# Side-chain replacements in a nanobody against a Bradyrhizobium response regulator

The surface that the binder covers is a mostly helical patch, with a short stretch of adjoining loop, on a response regulator from Bradyrhizobium. It mixes nonpolar side chains with polar and charged ones. The binder is a nanobody (VHH) of 119 residues. All structures and binding effects described here are computed, not measured.

Target sequence: MHLGHCQETSPGSTIVLVEDEDLLRELLEETLVEAGYGVLSTASGEEAAGLLNRGSVPRVLVTDVNLGRARMDGWEVARVARAIDPGCAILYVSGDSAHRWATEGVPQSVLLAKPFAPAQLVEAIWGLLTRSGSIPS

Starting binder sequence: EVQLVESGGGVVQPGGSLRLSCAASGFTSDIAGMSWVRQAPGKGPEWVSWIVIIVGLPFYADSVKGRFTISRDNSKNTLYLQMNSLRPEDTALYYCATDTGDNGEFDSSSQGTLVTVSS

In silico complex, binder last:
Amino acid sequence: MHLGHCQETSPGSTIVLVEDEDLLRELLEETLVEAGYGVLSTASGEEAAGLLNRGSVPRVLVTDVNLGRARMDGWEVARVARAIDPGCAILYVSGDSAHRWATEGVPQSVLLAKPFAPAQLVEAIWGLLTRSGSIPS
Amino acid sequence: EVQLVESGGGVVQPGGSLRLSCAASGFTSDIAGMSWVRQAPGKGPEWVSWIVIIVGLPFYADSVKGRFTISRDNSKNTLYLQMNSLRPEDTALYYCATDTGDNGEFDSSSQGTLVTVSS
């Protein structure tokens, strides 16, 4: 099996990260950058919507479900991303809202339950990108 | 600078309707969303409804779903809130707000219009 070729980043390799907790956001961003992704970090659903509004449509949206007291939660941010690009891959990060994923989650999304190791984040995104690469086209 | 002027508040009986308007001037392409926010006496602000500009998607707080409708007149930069089946708990100061989403820090808001729902 021939697995030795390292592919360079593509235009769709950008991740938008939405996480309101500063330390966690910094950790997740660092993890994703070290894995080779371009990352646009945001601290609220409103900030994420602003990036999407300006045409920064990511290959993957990684969003915490609970974004504090902001008006947009992660469920809503994901719906905006999919309205702009139906092929946008969605990964939710959740501590206490996993039960809501079946009703609130967008189709073909994945939920990663807290607590998780940074490697689990990278693995979940890889899983999404292999499926996402098959779906949009 | 975005300036927002709201109108349409007043006193109405339970079950009644009101339509709020919010005229924006100085609107820029950087605006990512527009919202209706309310603040009842003794409570903190509550986002009632908002619309994401780029896709025109409306969102509603659970407390108003099915009763309130947000809309936007793209030719006049005017945001509306149609409020039906009003209840006493809808009594609040209502104002509109915009945000750019940039840095999460920039918002413009109107002064507010009082809606009173009482028998």

Numbering runs sequentially along each chain and follows no antibody scheme. Each round applies one or more replacements to the baseline, the best design up to that point.

## Round 1: D30K, I54V and F59L

With D30K, I54V and F59L in the binder, predicted affinity for the target falls. The replacements reverse a charge in the first binding loop, CDR1, and shrink nonpolar side chains in and beside the second, CDR2. Neither the starting design nor the variant is placed reliably on the target, so contacts cannot explain the loss. The starting design remains the baseline.

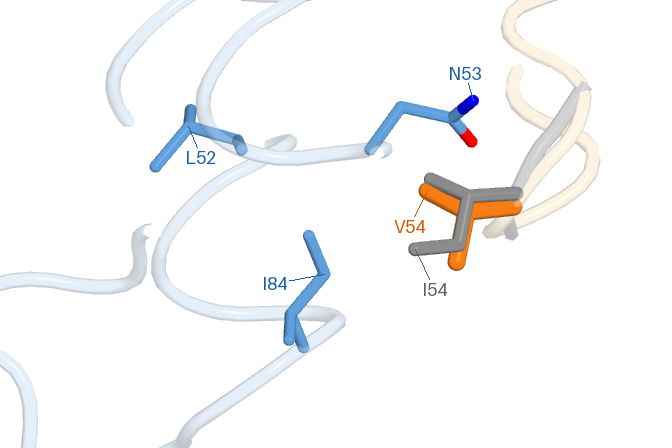
Binder replacement I54V, with the old side chain in gray, the new one in orange and target residues L52, N53 and I84 in blue. Dashes in these pictures mark polar contacts in a single prediction; a bond that most other predictions lack is treated as absent in the text.

## Round 2: S29D, A32G and I54L

For S29D, A32G and I54L, the computed verdict is a loss. CDR1 gains a negative charge and a flexible glycine, while binder position 54 keeps its size but changes its branching. The binding orientation is still uncertain, leaving the cause open, and the set is dropped.

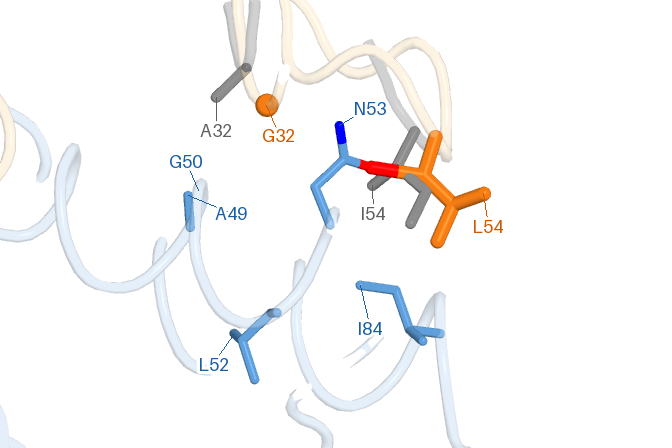
Binder replacements I54L and A32G, with target residues A49, G50, L52, N53 and I84.

## Round 3: I54P, L57W and N103D

Together, I54P, L57W and N103D are predicted to make the nanobody bind worse. Proline restricts the CDR2 backbone, tryptophan adds bulk nearby, and aspartate makes the third loop, CDR3, more acidic. With no dependable model of the complex, none can be singled out, and none is kept.

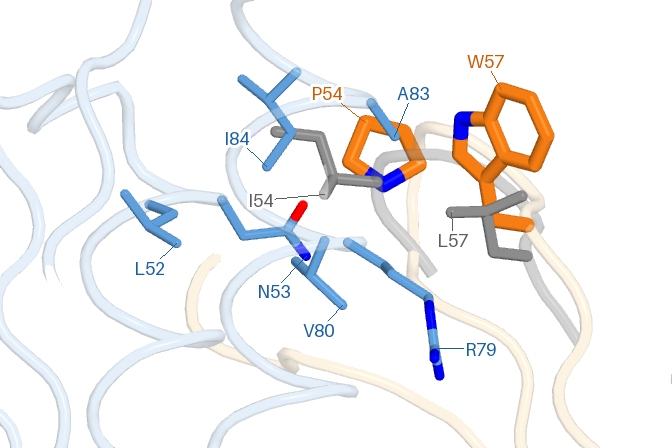
Binder replacements L57W and I54P, with target residues L52, N53, R79, V80, A83 and I84.

## Round 4: G104R

Against the target, the G104R variant is predicted to perform on par with the baseline. A long, positive side chain in the acidic CDR3 leaves the nanobody's placement as uncertain as before. The baseline keeps G104.

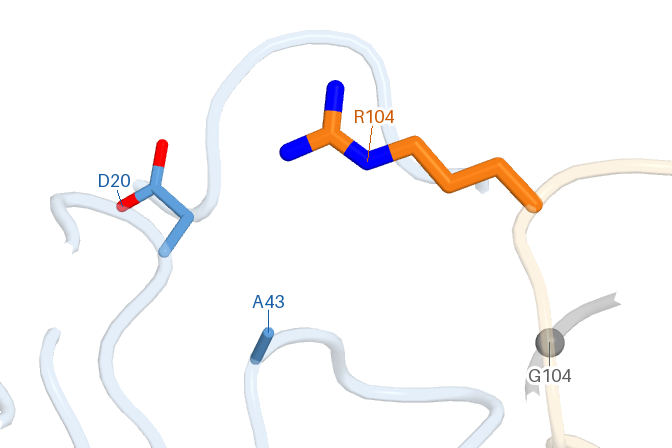
Binder replacement G104R, with the old binder laid onto the new pose and target residues D20 and A43 drawn.

## Round 5: I54Y

Applied to the baseline, I54Y disfavors predicted binding. The loss belongs to this exchange of a branched aliphatic side chain for a larger aromatic one, but there are no trustworthy contacts to explain it. The binder retains I54.

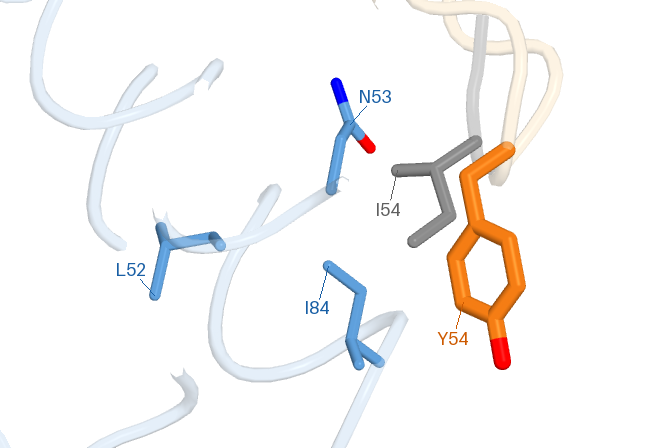
Binder replacement I54Y, with target residues L52, N53 and I84.

## Round 6: G33I

When G33I enters the binder, predicted affinity rises sharply. The glycine design has no reliable placement, whereas the variant settles onto the target with I33, at the end of CDR1, resting against target E46 and A49.

Isoleucine offers a nonpolar surface suited to the methyl group of alanine and the carbon stem of glutamate. It plausibly fills space that glycine leaves empty, and it may also stiffen the loop. The G33I design becomes the baseline.

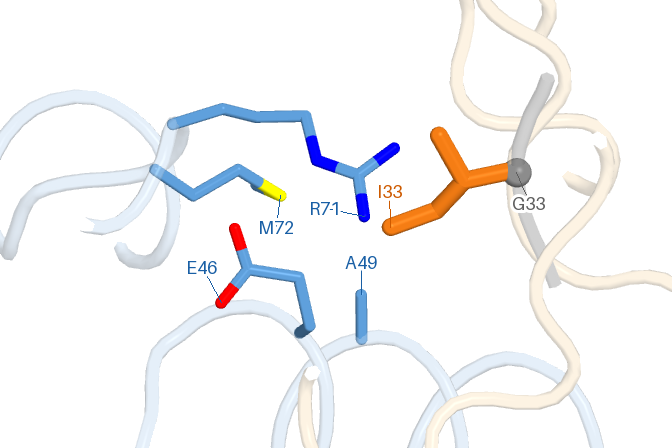
Binder replacement G33I, with target residues E46, A49, R71 and M72.

## Round 7: F106A

The computed verdict on F106A is a gain. Neither phenylalanine nor alanine at this CDR3 position makes lasting contact with the target, and elsewhere binder L57 loses its packing against target A83. These contacts do not explain the improvement, although removing a large ring may let CDR3 sit differently. F106A is carried forward alongside G33I.

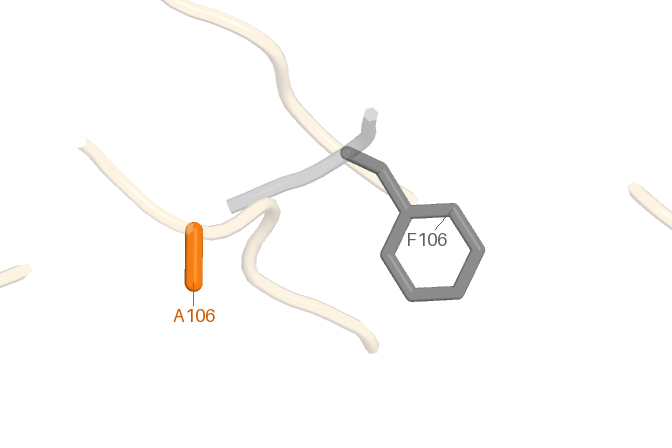
Binder replacement F106A, with the old binder laid onto the new pose and no target residue close enough to be drawn.

## Round 8: S35G, F59M and T100N

In combination, S35G, F59M and T100N are predicted to make the nanobody bind far worse. Glycine lacks the hydroxyl of binder S35, and the hydrogen bond to target R71 disappears. Binder F59 lies against target E76 and V80, while methionine keeps E76 but exchanges V80 for M72. Binder W50 also loses its hydrogen bond to target E76.

Binder T100 only grazes target G50 and R54, and N100 forms a backbone hydrogen bond to R54. The lost interactions probably outweigh this new one, though the shares of the replacements cannot be separated. The baseline is unchanged.

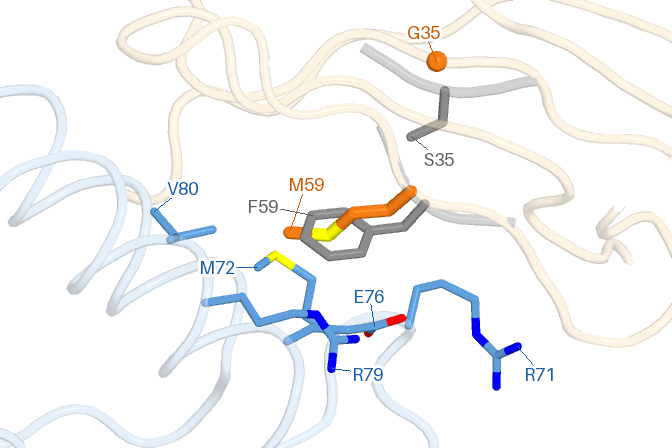
Binder replacements F59M and S35G, with target residues R71, M72, E76, R79 and V80.

## Round 9: V52F, L57I and D99N

The variant carrying V52F, L57I and D99N performs far worse than the baseline in the prediction. Binder D99 forms a salt bridge with target R71, whereas the uncharged N99 merely brushes target E46. The hydrogen bond from binder S35 to that arginine goes too.

In CDR2, V52 meets target M72 and V80, while the larger F52 meets A49 and V80. Binder position 57 shifts from target R79 and V80 to A83. Weakened pairing with target R71 is a plausible cause shared with round 8, but the altered packing may matter as well. The set is discarded.

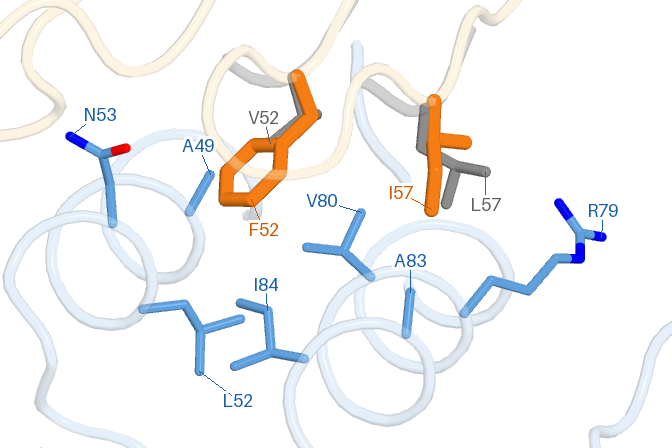
Binder replacements V52F and L57I, with target residues A49, L52, N53, R79, V80, A83 and I84.

## Round 10: T28N, G56N and L57M

Added to the baseline, T28N, G56N and L57M favor predicted binding. Binder positions 28 and 56 have no persistent target contact before or after. M57 lies against target R79 and V80, as leucine does, and binder S29 gains a backbone hydrogen bond to target N53.

The flexible methionine may fit better along the arginine stem and the valine, or the asparagines may adjust their loops. No variant isolates these effects. All three replacements join the baseline.

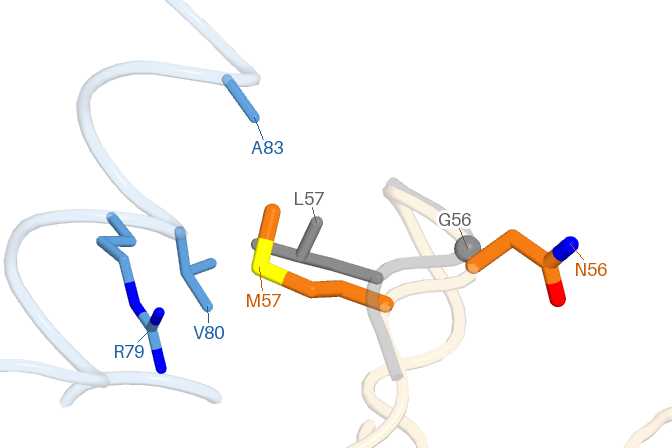
Binder replacements L57M and G56N, with target residues R79, V80 and A83.

## Round 11: I33V

With I33V in the binder, predicted affinity holds. Isoleucine presses against target E46 and A49, while valine, one carbon smaller, makes only glancing contact with target A49, R71 and M72. Other residues appear to compensate, since binder A32 now packs against target A49 and binder D99 against target E46. Either branched side chain seems adequate here, and the baseline keeps I33.

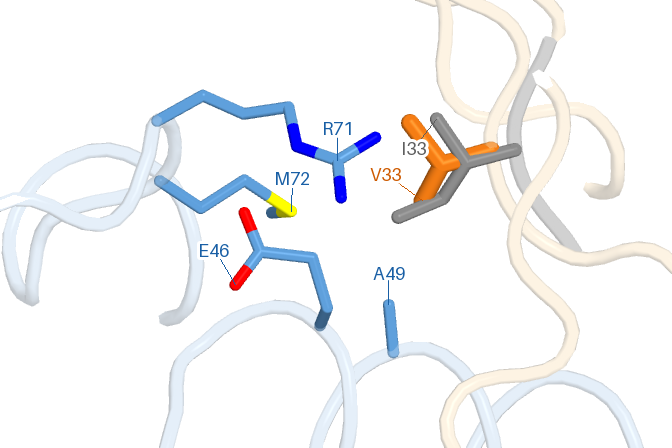
Binder replacement I33V, with target residues E46, A49, R71 and M72.

## Round 12: V55W

For V55W, the computed verdict is a large loss. Binder V55, in CDR2, sits on a nonpolar patch formed by target V80, A83 and I84 along one helix. Tryptophan retains A83 and I84 but loses V80. Its broad, rigid ring is probably too large to nestle among these side chains, which suggests that shape matters more here than added nonpolar area. V55 stays.

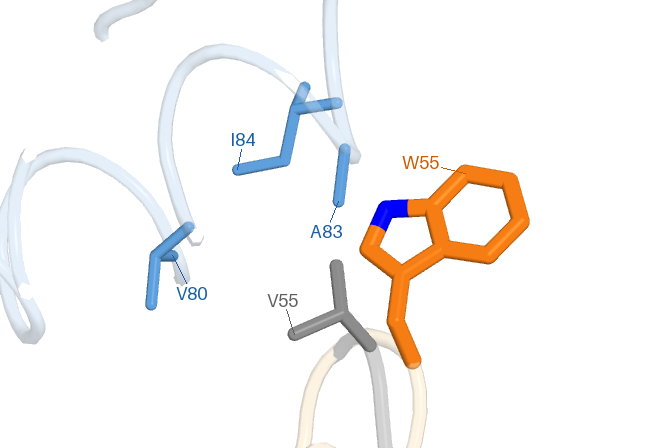
Binder replacement V55W, with target residues V80, A83 and I84.

## Round 13: D102E

D102E is predicted to make the nanobody bind about as well as before. In CDR3, D102 only just reaches target R54, and the longer glutamate forms a salt bridge with it. The costs of shedding water and ordering flexible side chains may cancel the benefit of that pairing. The replacement is not adopted.

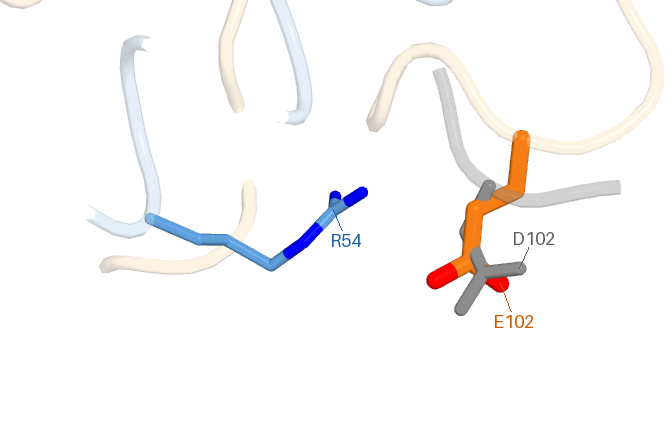
Binder replacement D102E, with target residue R54.

## Round 14: I54Q

Against the target, the I54Q variant is modelled as roughly level with the baseline. Binder I54 contacts target N53 and I84, and glutamine keeps only I84. Its carbon stem may supply enough packing while its amide stays solvated. The tolerance need not extend to every side chain, as tyrosine fares worse in the starting design. The baseline retains I54.

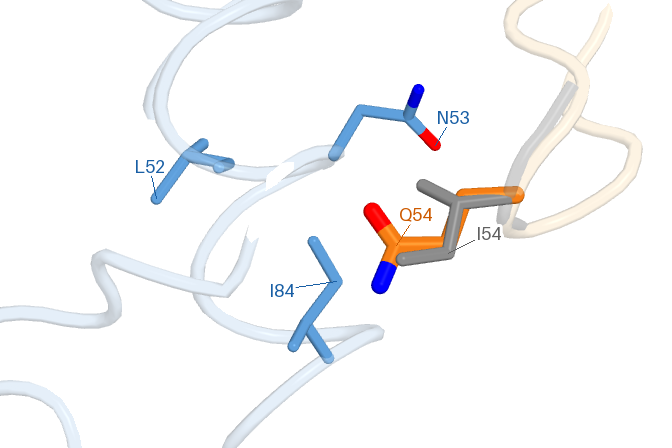
Binder replacement I54Q, with target residues L52, N53 and I84.

## Round 15: W50Y

Applied to the baseline, W50Y is neutral for predicted binding. Binder W50, on the strand leading into CDR2, lies against target R71 and hydrogen bonds to target E76. Tyrosine preserves both interactions and also reaches target M72. Each side chain combines an aromatic face with a hydrogen-bond donor, which likely explains their equivalence. W50 remains in place.

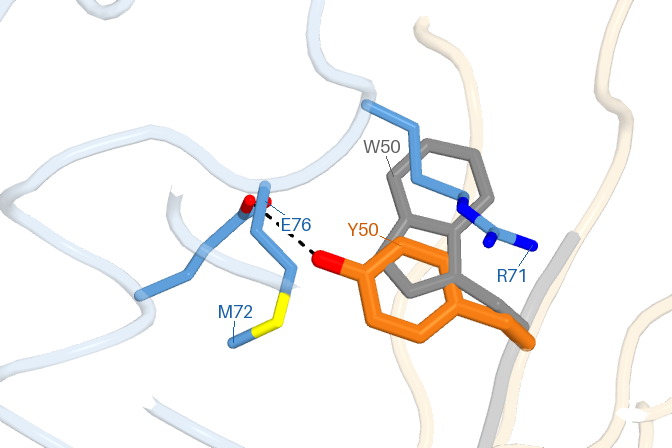
Binder replacement W50Y, with target residues R71, M72 and E76.

## Round 16: I31H, V52W and G101A

When I31H, V52W and G101A go into the binder, predicted affinity falls. W52 keeps the valine's contacts with target M72 and V80, spreads onto A49, E76 and V77, and hydrogen bonds to E76. Binder position 31 goes from a faint contact with target N53 to a backbone hydrogen bond. Binder G101 skims target E46, E47 and G50, whereas A101 rests on G50.

Elsewhere, binder I33 gains packing against target R71, but binder V55 loses target V80, and binder T100 loses the backbone hydrogen bond it makes to target R54 in this baseline. The added bulk may win local contacts by displacing existing ones, although no single replacement can be blamed. None is kept.

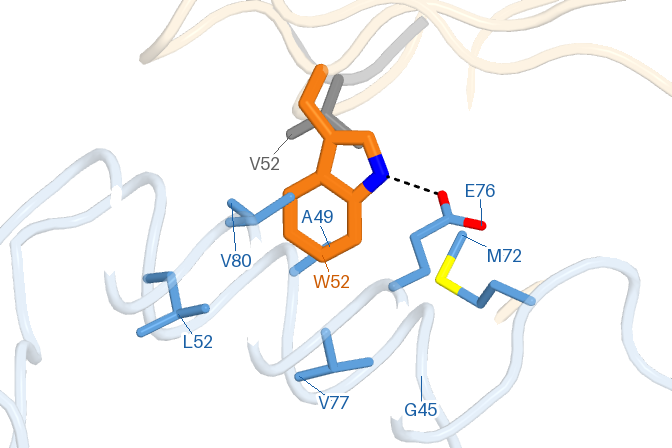
Binder replacement V52W, with target residues G45, A49, L52, M72, E76, V77 and V80.

## Round 17: D30H, W50L and T100Y

The computed verdict on D30H, W50L and T100Y is a large loss. Binder L50 contacts target M72 but gives up the tryptophan's packing against R71 and its hydrogen bond to E76. Binder S35 also loses its hydrogen bond to target R71.

The other positions change less. Binder H30 lightly touches target N53, as aspartate does, and now R54 too, while binder Y100 preserves the backbone hydrogen bond to target R54. W50L is therefore the likeliest cause, since leucine has neither ring nor side-chain donor, but it is not tested alone. The baseline stands.

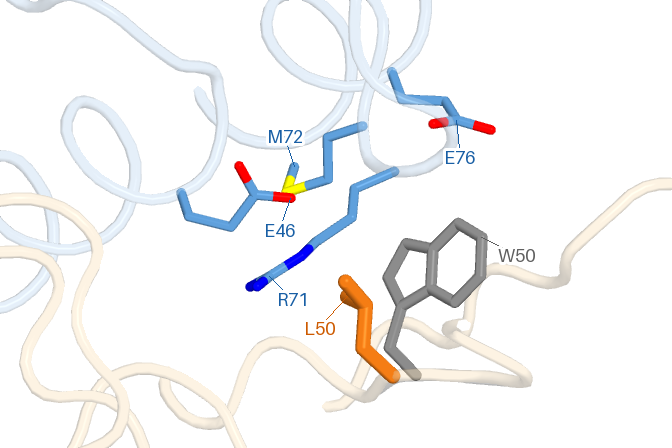
Binder replacement W50L, with target residues E46, R71, M72 and E76.

## Round 18: M57E

M57E is predicted to make the nanobody bind worse. Binder M57 lies along target R79 and V80, whereas glutamate holds no stable contact with the target. Although a nearby arginine might seem to invite a salt bridge, the useful interaction appears to be nonpolar packing, which a carboxylate supplies poorly. M57 is retained.

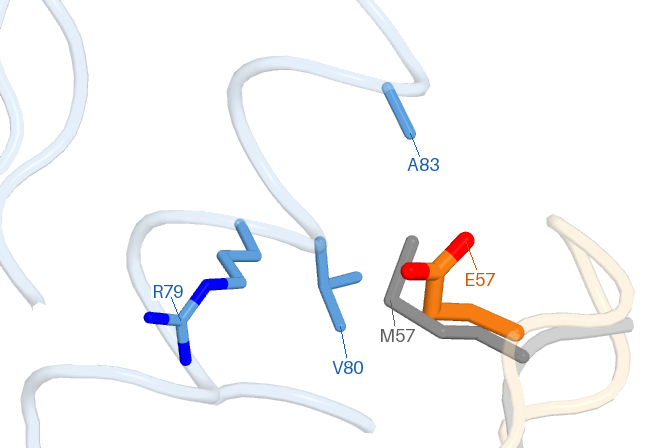
Binder replacement M57E, with target residues R79, V80 and A83.

## The design with T28N, G33I, G56N, L57M and F106A

The best design overall is the baseline established in round 10. It is predicted to bind far better than the starting design, and its interface is modelled with confidence.

Final binder sequence: EVQLVESGGGVVQPGGSLRLSCAASGFNSDIAIMSWVRQAPGKGPEWVSWIVIIVNMPFYADSVKGRFTISRDNSKNTLYLQMNSLRPEDTALYYCATDTGDNGEADSSSQGTLVTVSS

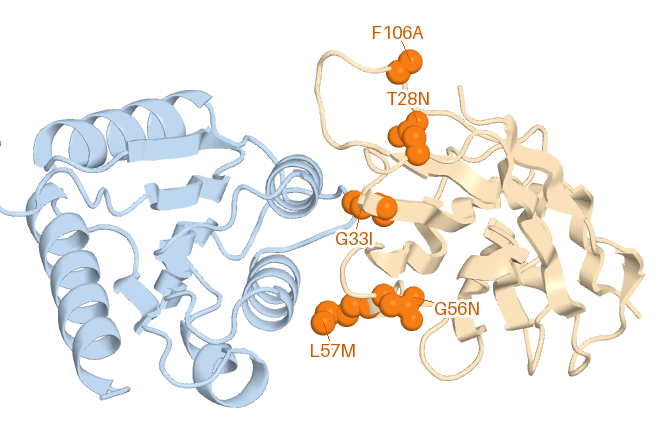
The whole final complex, with the target in pale blue, the binder in pale orange and the side chains that differ from the start as orange spheres.

## What the predictions favor on this target

The predictions favor moderately sized nonpolar side chains against the target's helices. The clearest case is binder position 33, facing target E46 and A49, where isoleucine far outperforms glycine and valine does about as well as isoleucine. Binder V52, V55, M57 and F59 gather around target V80. Single replacements support a compact valine over tryptophan at 55 and methionine over glutamate at 57. Aromatic residues at 52 and smaller ones at 59 occur only in losing combinations, so the case against them is less certain.

Around target R71 and E76, the predictions favor an intact polar network: a hydroxyl at binder position 35, a carboxylate at 99, and an aromatic hydrogen-bond donor, tryptophan or tyrosine, at 50. Binder W47 adds packing against the arginine. Every variant that removes the hydroxyl, the carboxylate or the aromatic donor fares far worse, though each carries other replacements too.

Near target N53 and R54, binder S29 and T100 contribute backbone hydrogen bonds, binder A32 and I54 add packing, and there is room for glutamine at binder position 54 or glutamate at 102. Away from direct contact, alanine is preferred to phenylalanine at binder position 106. Overall, the predictions argue against putting large rings or charge into the close packing around target V80, and against stripping target R71 and E76 of their partners, even when new contacts appear in exchange.